Engineer: A phenylalanine on one of the target's helices offers its ring to a binder. The target is a cyanobacterial ribosomal-protein-alanine acetyltransferase, or possibly one domain of it.

Target sequence: MAIHPDYQGQGFGQALLYALLKSAHQRKLEWATLEVRSSNLAAISLYQKFGFQEAGRRRGYYQDSGEDALILWLGGLQKPEFEQDLAKWEGEIRDRLTYLLQEV

Starting minibinder, 89 residues: MSADFPAVPLEGPDGKRFLVIMADLDDEEAEDPYAEIFGVSREEVRRARDEFYSELSPEELNLIRFRRNRNASPSEVREFIRRILELLR

Structure prediction before any mutation:
Amino acid sequence: MAIHPDYQGQGFGQALLYALLKSAHQRKLEWATLEVRSSNLAAISLYQKFGFQEAGRRRGYYQDSGEDALILWLGGLQKPEFEQDLAKWEGEIRDRLTYLLQEV
Amino acid sequence: MSADFPAVPLEGPDGKRFLVIMADLDDEEAEDPYAEIFGVSREEVRRARDEFYSELSPEELNLIRFRRNRNASPSEVREFIRRILELLR
């Protein structure tokens, strides 16, 4: 549905991930990690957009499908380059959400 | 509070501190990879998650908890967007 931006792919997912990474940065954490179904290409694309990289894989991890789990890592949360990335993502998310607010 | 949204700070065996993001909330095995990777029990993962939630600001908690509202009305979606924009300033 067009008025549910989280359900239009990456809208709420992008904003939520940004907020978690900003929180991790503010709390002086240096790394973030997550797991995702290997078939969830949209989510993997979103995580890679934020700089997550595959660090491992668990074969047959998900019991309902038997599919693999990808383990993704992101480091460098305290580097100056990451602060620039946070500002860039904030701008993109603000623009997208401002637009979606006009449509809801 | 349930484990509705999945972020927990954990310290790995080498002392690195991670924010662990549990992207697939509906998977009962979501805590097992973290337990194995970090060399800790599932109870330790759960305890660390509870501690993380206890340290969140009301604004951070609201953002994390919005995913629980799977049947949000258009007005609720609009209000959630406004809260996110406020957090972004």
């Amino acid at each position: 549905m067009a008025i549910h931006p989280d359900y239009q792919g990456q809208g709420f997912g992008q904003a939520l991930l940004y907020a978690l990474l900003k929180s991790a940065h503010q709390r002086k954490l240096e790394w973030a990690t997550l797991e995702v179904r290997s078939s969830n290409l949209a989510a993997i694309s979103l995580y890679q957009k934020f700089g997550f990289q595959e660090a491992g894989r668990r074969r047959g991890y998900y019991q309902d499908s038997g599919e693999d789990a990808l383990i993704l890592w992101l480091g460098g949360l305290q580097k100056p380059e990451f602060e620039q990335d946070l500002a860039k993502w904030e701008g993109e998310i603000r623009d997208r959400l401002t637009y979606l607010l006009q449509e809801v | 509070m349930s484990a509705d949204f999945p972020a927990v700070p954990l310290e790995g065996p080498d002392g690195k501190r991670f924010l662990v993001i549990m992207a697939d909330l509906d998977d009962e095995e979501a805590e097992d990879p973290y337990a194995e990777i970090f060399g800790v029990s599932r109870e330790e993962v759960r305890r660390a998650r509870d501690e993380f939630y206890s340290e969140l600001s009301p604004e951070e908690l609201n953002l994390i908890r919005f995913r629980r509202n799977r049947n949000a009305s258009p007005s609720e979606v609009r209000e959630f967007i406004r809260r996110i924009l406020e957090l972004l300033r």

How do they meet?

Analyst: All structures and outcomes here are computed predictions of the interface, not measurements. That phenylalanine, target F12, lies against the binder's third and fourth helices. The binder's second strand pairs with target W31 and T33, backbone to backbone.

Engineer: The first trial is L87→Y. Would the binder lose its grip?

Analyst: No, its predicted grip tightens. The leucine, on the fourth helix, has no steady contact, whereas tyrosine lies against target Y18 and A19. The longer aromatic side chain probably reaches surface that leucine cannot. This becomes the running best.

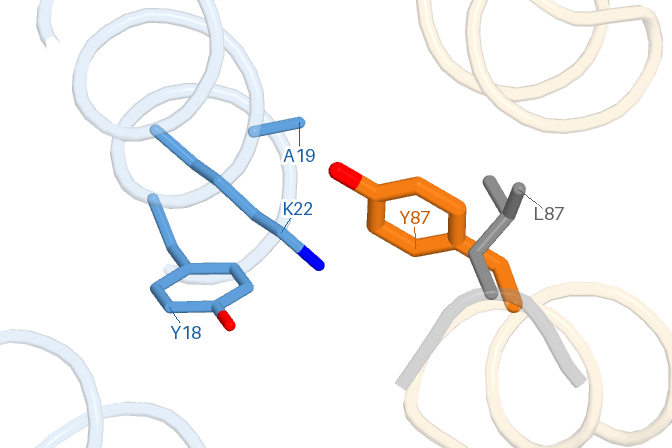
L87→Y beside target Y18, A19 and K22, with the old side chain gray, the new one orange and target residues blue. Throughout, dashed lines are the polar contacts of just the one model drawn; only those that persist from model to model count as bonds in the text.

Engineer: Is K16→T an upgrade?

Analyst: No, a predicted downgrade, so K16 stays. This second-strand lysine rests against target W31, while threonine touches target E30 instead. Lysine's long carbon chain likely covers the tryptophan ring better than a short, branched one.

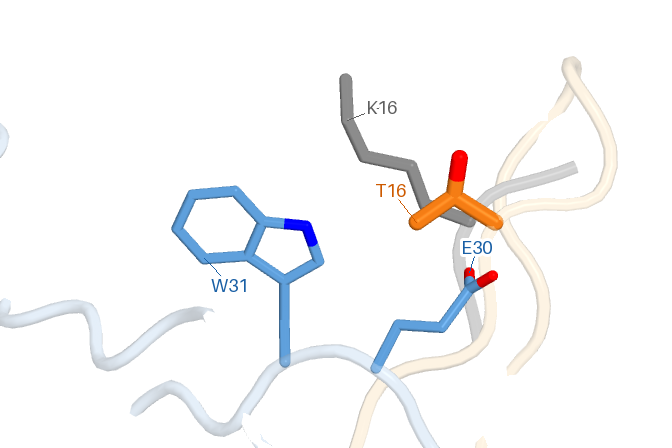
K16→T with target E30 and W31.

Engineer: What is the expected effect of D26→E + F66→R + R70→Q?

Analyst: Much weaker predicted binding, with no reliable placement on the target. Binder loop residues D26 and R70 only graze it, but F66, on the third helix, sits against target F12. Swapping that ring for a charge is a plausible cause, though not isolated. We keep none.

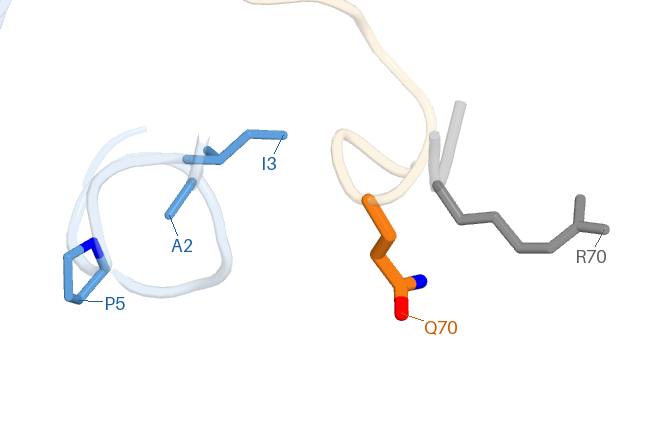
R70→Q with target A2, I3 and P5.

Engineer: Does E51→D + V77→W + Y87→H impair binding?

Analyst: Yes, severely in the prediction, and no trustworthy complex emerges. Binder E51 has no lasting contact, V77 brushes target F12, and Y87 covers target Y18 and A19. Crowding near F12 or a smaller, more polar ring at binder position 87 could contribute. The running best stands.

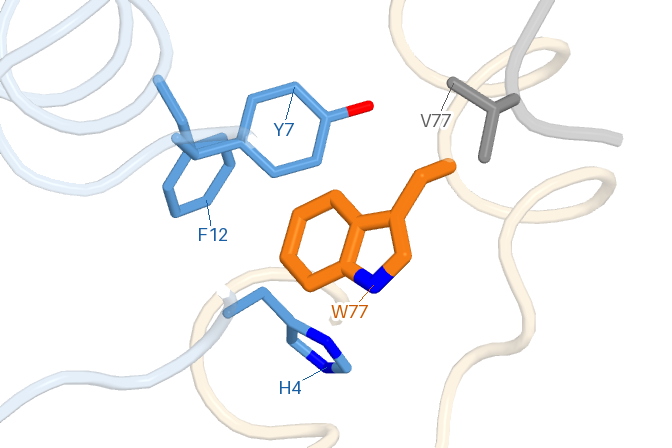
V77→W with target H4, Y7 and F12.

Engineer: Does F18→W + A23→P + I81→M strengthen the hold?

Analyst: Yes, the modelled hold strengthens, and all three carry forward. On the binder's strand, W18 keeps phenylalanine's partners, target W31, A32, T33 and W73. In the following loop, P23 skims target L34 and E35 as well as Y47. On the fourth helix, M81 adds target L100 to F12, L97 and L101. Flexible methionine may fit that hydrophobic patch better, but the credit belongs to the set.

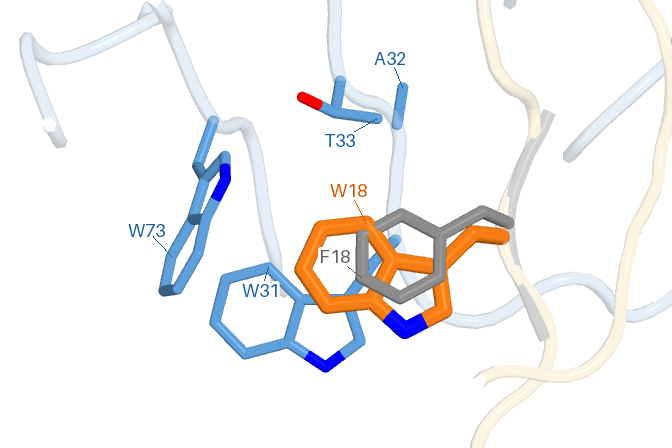
F18→W with target W31, A32, T33 and W73.

Engineer: Would Y34→F + F80→A + R82→E loosen the grip?

Analyst: Yes, the predicted grip loosens greatly, so all are dropped. On the first helix, F34 gains target T33, E35 and I71. On the fourth, A80 still touches target F12 and E82 still touches target L101, although alanine offers far less surface than a ring. The binder shifts, and its D24 loses contact with target R37 and Y62, which may outweigh the gains.

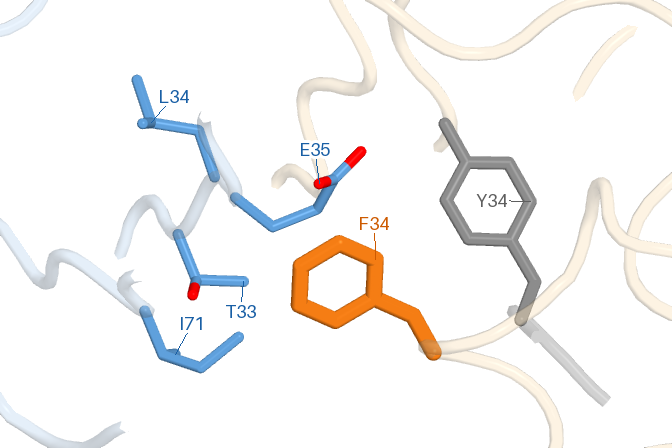
Y34→F with target T33, L34, E35 and I71.

Engineer: Is V77→W alone an upgrade?

Analyst: No, it is a computed downgrade, and valine stays. Both side chains contact target Y7 and F12, so the extra bulk finds no new partner. I infer that this spot on the fourth helix suits a compact hydrophobic residue.

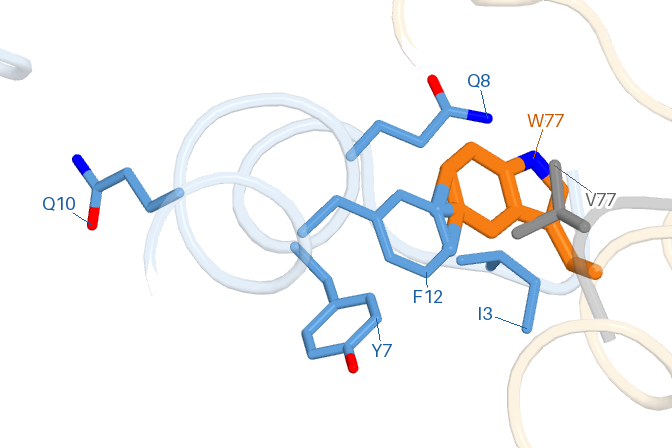
V77→W with target I3, Y7, Q8, Q10 and F12.

Engineer: Briefly, what should F5→T + R70→K + R89→A do?

Analyst: They are expected to diminish binding sharply, and are discarded. Binder F5, in the opening loop, covers target L16 and L20, but threonine reaches only L16. Binder positions 70 and 89 make little or no contact either way. Lost hydrophobic cover is a likely factor, and binder D24 also loses its hydrogen bond to target R37.

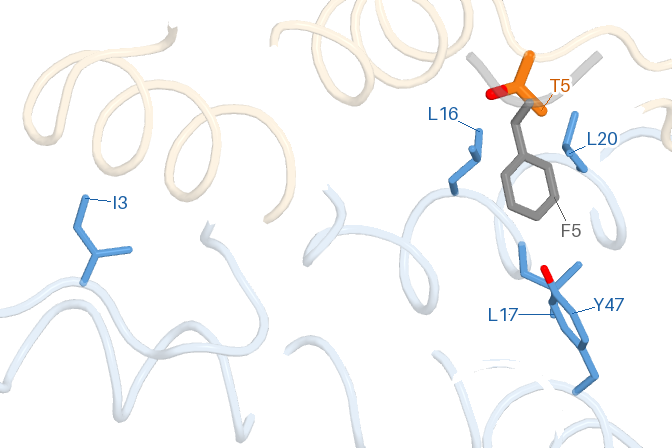
F5→T with target I3, L16, L17, L20 and Y47.

Engineer: Does L19→Y + P23→V + R78→L impair binding?

Analyst: Yes, predicted binding suffers badly, with no dependable docked structure, so nothing is kept. Binder L19 nestles among target L20, A24, L29 and A32, where tyrosine may be too large. Binder P23 makes only glancing contacts. Binder R78, on the fourth helix, hydrogen-bonds to the backbone of target L101, which a leucine side chain cannot do. Any of the three could matter.

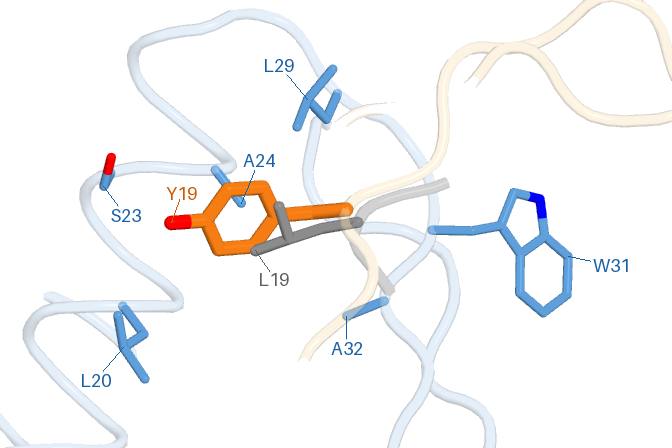
L19→Y with target L20, S23, A24, L29, W31 and A32.

Engineer: Does R17→L + R68→Y + R78→A strengthen the hold?

Analyst: No, the computed hold is far weaker, and the running best stands. On the binder's strand, L17 retains contact with target L29 and backbone pairing with E30 and W31, losing a further hydrogen bond to E30. Binder position 68 has no steady partner. Binder A78 gives up arginine's hydrogen bond to target L101 and its contact with V104, a plausible but unisolated cause.

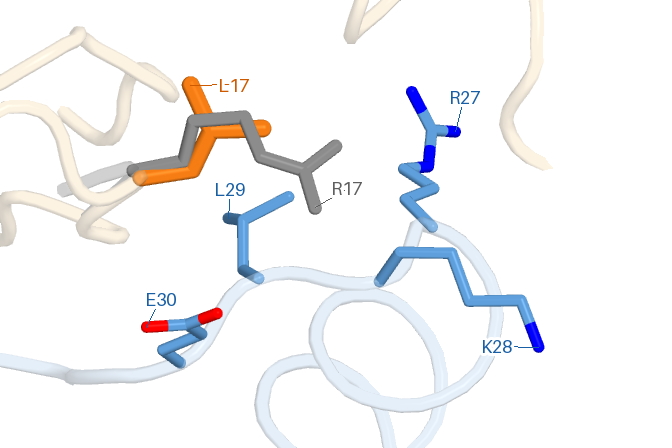
R17→L with target R27, K28, L29 and E30.

Engineer: Would P33→L + I64→R + P74→R cost the binder its grip?

Analyst: No, the predicted grip tightens, giving a new running best. On the first helix, L33 settles against target Y61, which proline only brushes. Binder R64 keeps isoleucine's contact with target L16, and binder R74 comes within light reach of target Y7, E103 and V104. Fuller packing or arginine's charge near E103 might help, even though binder Y87 loses contact with target Y18 and A19.

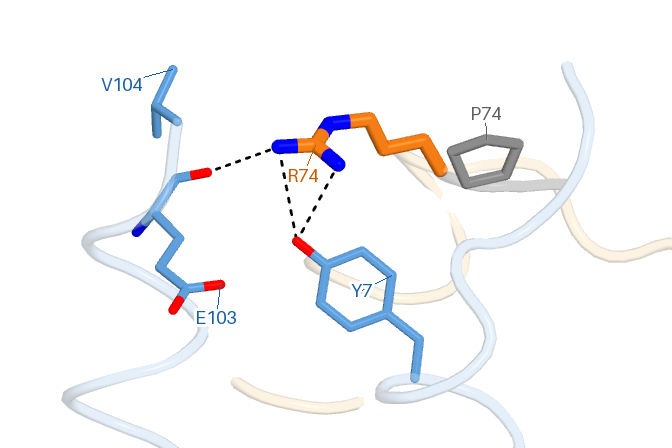
P74→R with target Y7, E103 and V104.

Engineer: Is W18→M an upgrade?

Analyst: More of a sidegrade in the prediction, so tryptophan remains. Methionine keeps target W31 but gives up A32, T33 and W73. That suggests the broad ring is dispensable at this strand position, although a new contact between binder L63 and target F12 may compensate.

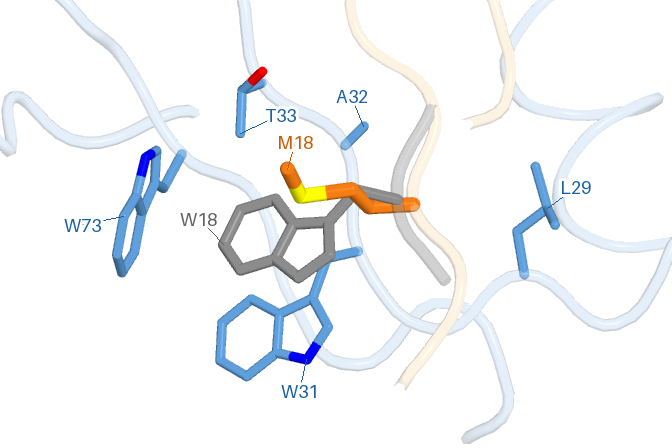
W18→M with target L29, W31, A32, T33 and W73.

Engineer: What is the expected effect of P23→V alone?

Analyst: A large drop in predicted binding, so proline stays. Both residues touch target L34 and Y47, and valine even adds a backbone hydrogen bond to target E35. Elsewhere, binder I21 loses its pairing with that glutamate, I37 leaves target R58, and F52 leaves target S23. The local contacts do not explain the drop; perhaps proline's rigidity sets the loop's shape.

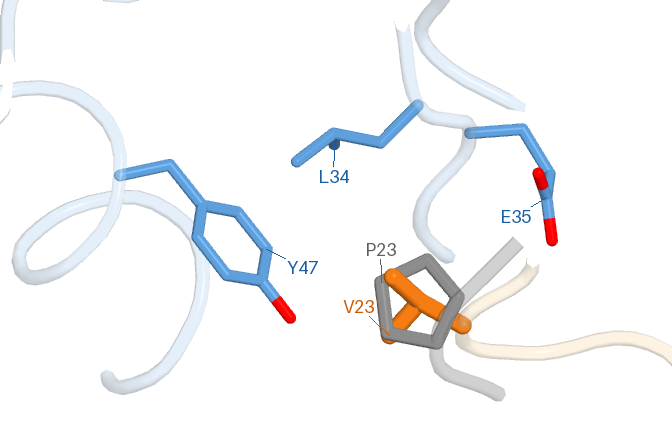
P23→V with target L34, E35 and Y47.

Engineer: Does D24→E + N71→V + L88→V impair binding?

Analyst: Yes, modelled binding is heavily impaired, and none is retained. In the binder's loops, E24 adds a salt bridge with target R37 and hydrogen bonds to N40 and Y62, while V71 gains target A2. On the fourth helix, V88 keeps target Y18, E90 and R94 but loses I93, and binder R64 leaves target L16. Lost hydrophobic packing may outweigh the polar gains, which bear the cost of displacing water.

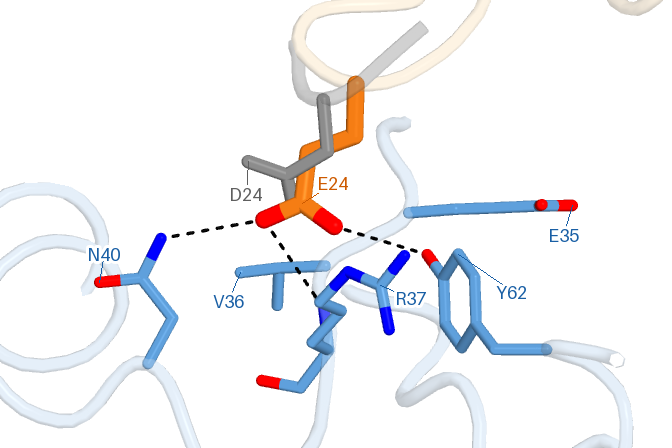
D24→E with target E35, V36, R37, N40 and Y62.

Engineer: Does R74→I + V77→D + M81→L strengthen the hold?

Analyst: No, predicted binding becomes far weaker, with no credible arrangement of the pair, so the running best stands. All three lie on the fourth helix. Binder R74 is peripheral, but V77 contacts target I3, Y7 and F12, and M81 spans target Y7, F12, L97, L100 and L101. Burying aspartate's charge there is my main suspect, though the other substitutions may contribute.

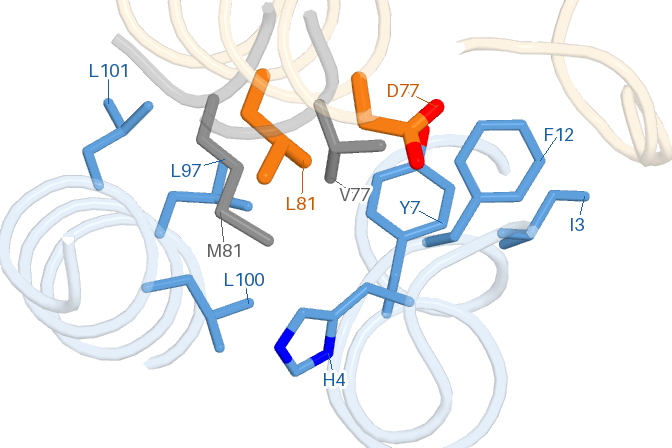
M81→L and V77→D with target I3, H4, Y7, F12, L97, L100 and L101.

Engineer: Would R17→P + V20→A + M22→W loosen the grip?

Analyst: No, the computed grip tightens, and this becomes the running best. Binder P17 rests on target L29 and now E30, with strand pairing retained, and neighbouring K16 gains a salt bridge to target E30. Binder A20 has less contact with target T33 than valine does, and binder W22, in the loop, only skims target E35. Proline may steady the strand's start, but its share cannot be separated.

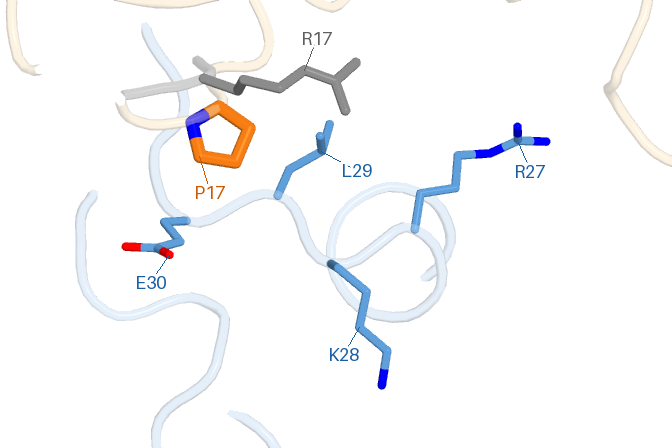
R17→P with target R27, K28, L29 and E30.

Engineer: Is D24→L + L33→F + L85→A an upgrade?

Analyst: No, a steep predicted downgrade, and all are dropped. Binder L24 escapes aspartate's repulsion with target E35 but loses hydrogen bonds to E35 and R37. Binder F33 keeps target E35 and Y61, trading I71 for A69. Binder A85 loses leucine's packing against target R94 and scarcely reaches L97. The binder shifts, and its F5 leaves target L16, L17 and Y47, so several anchors appear to weaken together.

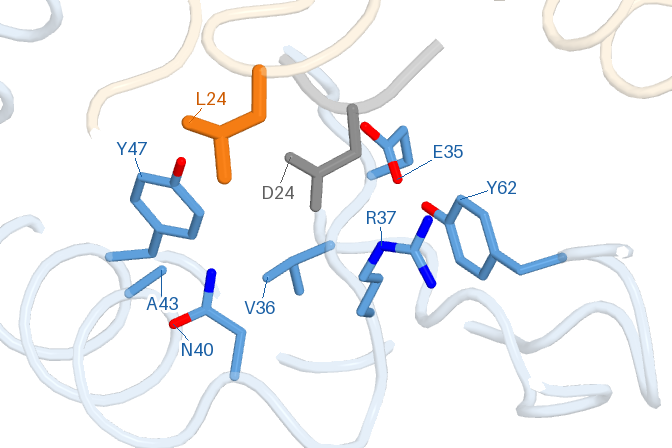
D24→L with target E35, V36, R37, N40, A43, Y47 and Y62.

Engineer: Which design is best overall?

Analyst: The one carrying L87→Y + F18→W + A23→P + I81→M + P33→L + I64→R + P74→R + R17→P + V20→A + M22→W. It is predicted to bind far better than the start, with a confidently modelled interface.

Final sequence: MSADFPAVPLEGPDGKPWLAIWPDLDDEEAEDLYAEIFGVSREEVRRARDEFYSELSPEELNLRRFRRNRNASRSEVREFMRRILEYLR

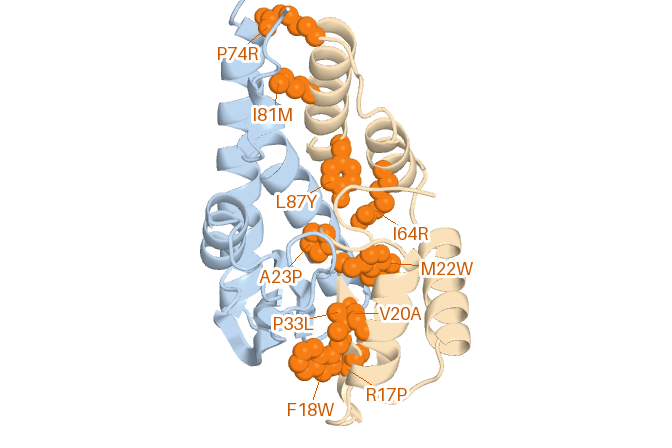
The whole final complex, with the target pale blue, the binder pale orange and side chains that differ from the start as orange spheres.

Engineer: What does this target want from a binder?

Analyst: The predictions favor a paired strand supported by hydrophobic packing. The strand runs along target E30 to T33, with binder L19 among target L20, A24, L29 and A32. Single substitutions support long K16 beside target W31, rigid P23 after the strand, compact V77 against target F12, and aromatic Y87 near target A19. Binder position 18 accepts tryptophan or methionine.

Grouped substitutions suggest, less firmly, keeping binder F5 on target L16 and hydrophobic F80, M81, L85 and L88 across the surface from target F12 to I93, L97 and L101. They also favor hydrogen-bonding side chains at binder D24 and R78, directed at the target's backbone.

The predictions argue against extra bulk at binder position 77 and, tentatively, against adding charge beside target F12 or shrinking hydrophobic anchors. They give no reason to value a new hydrogen bond without checking what the rest of the interface gives up.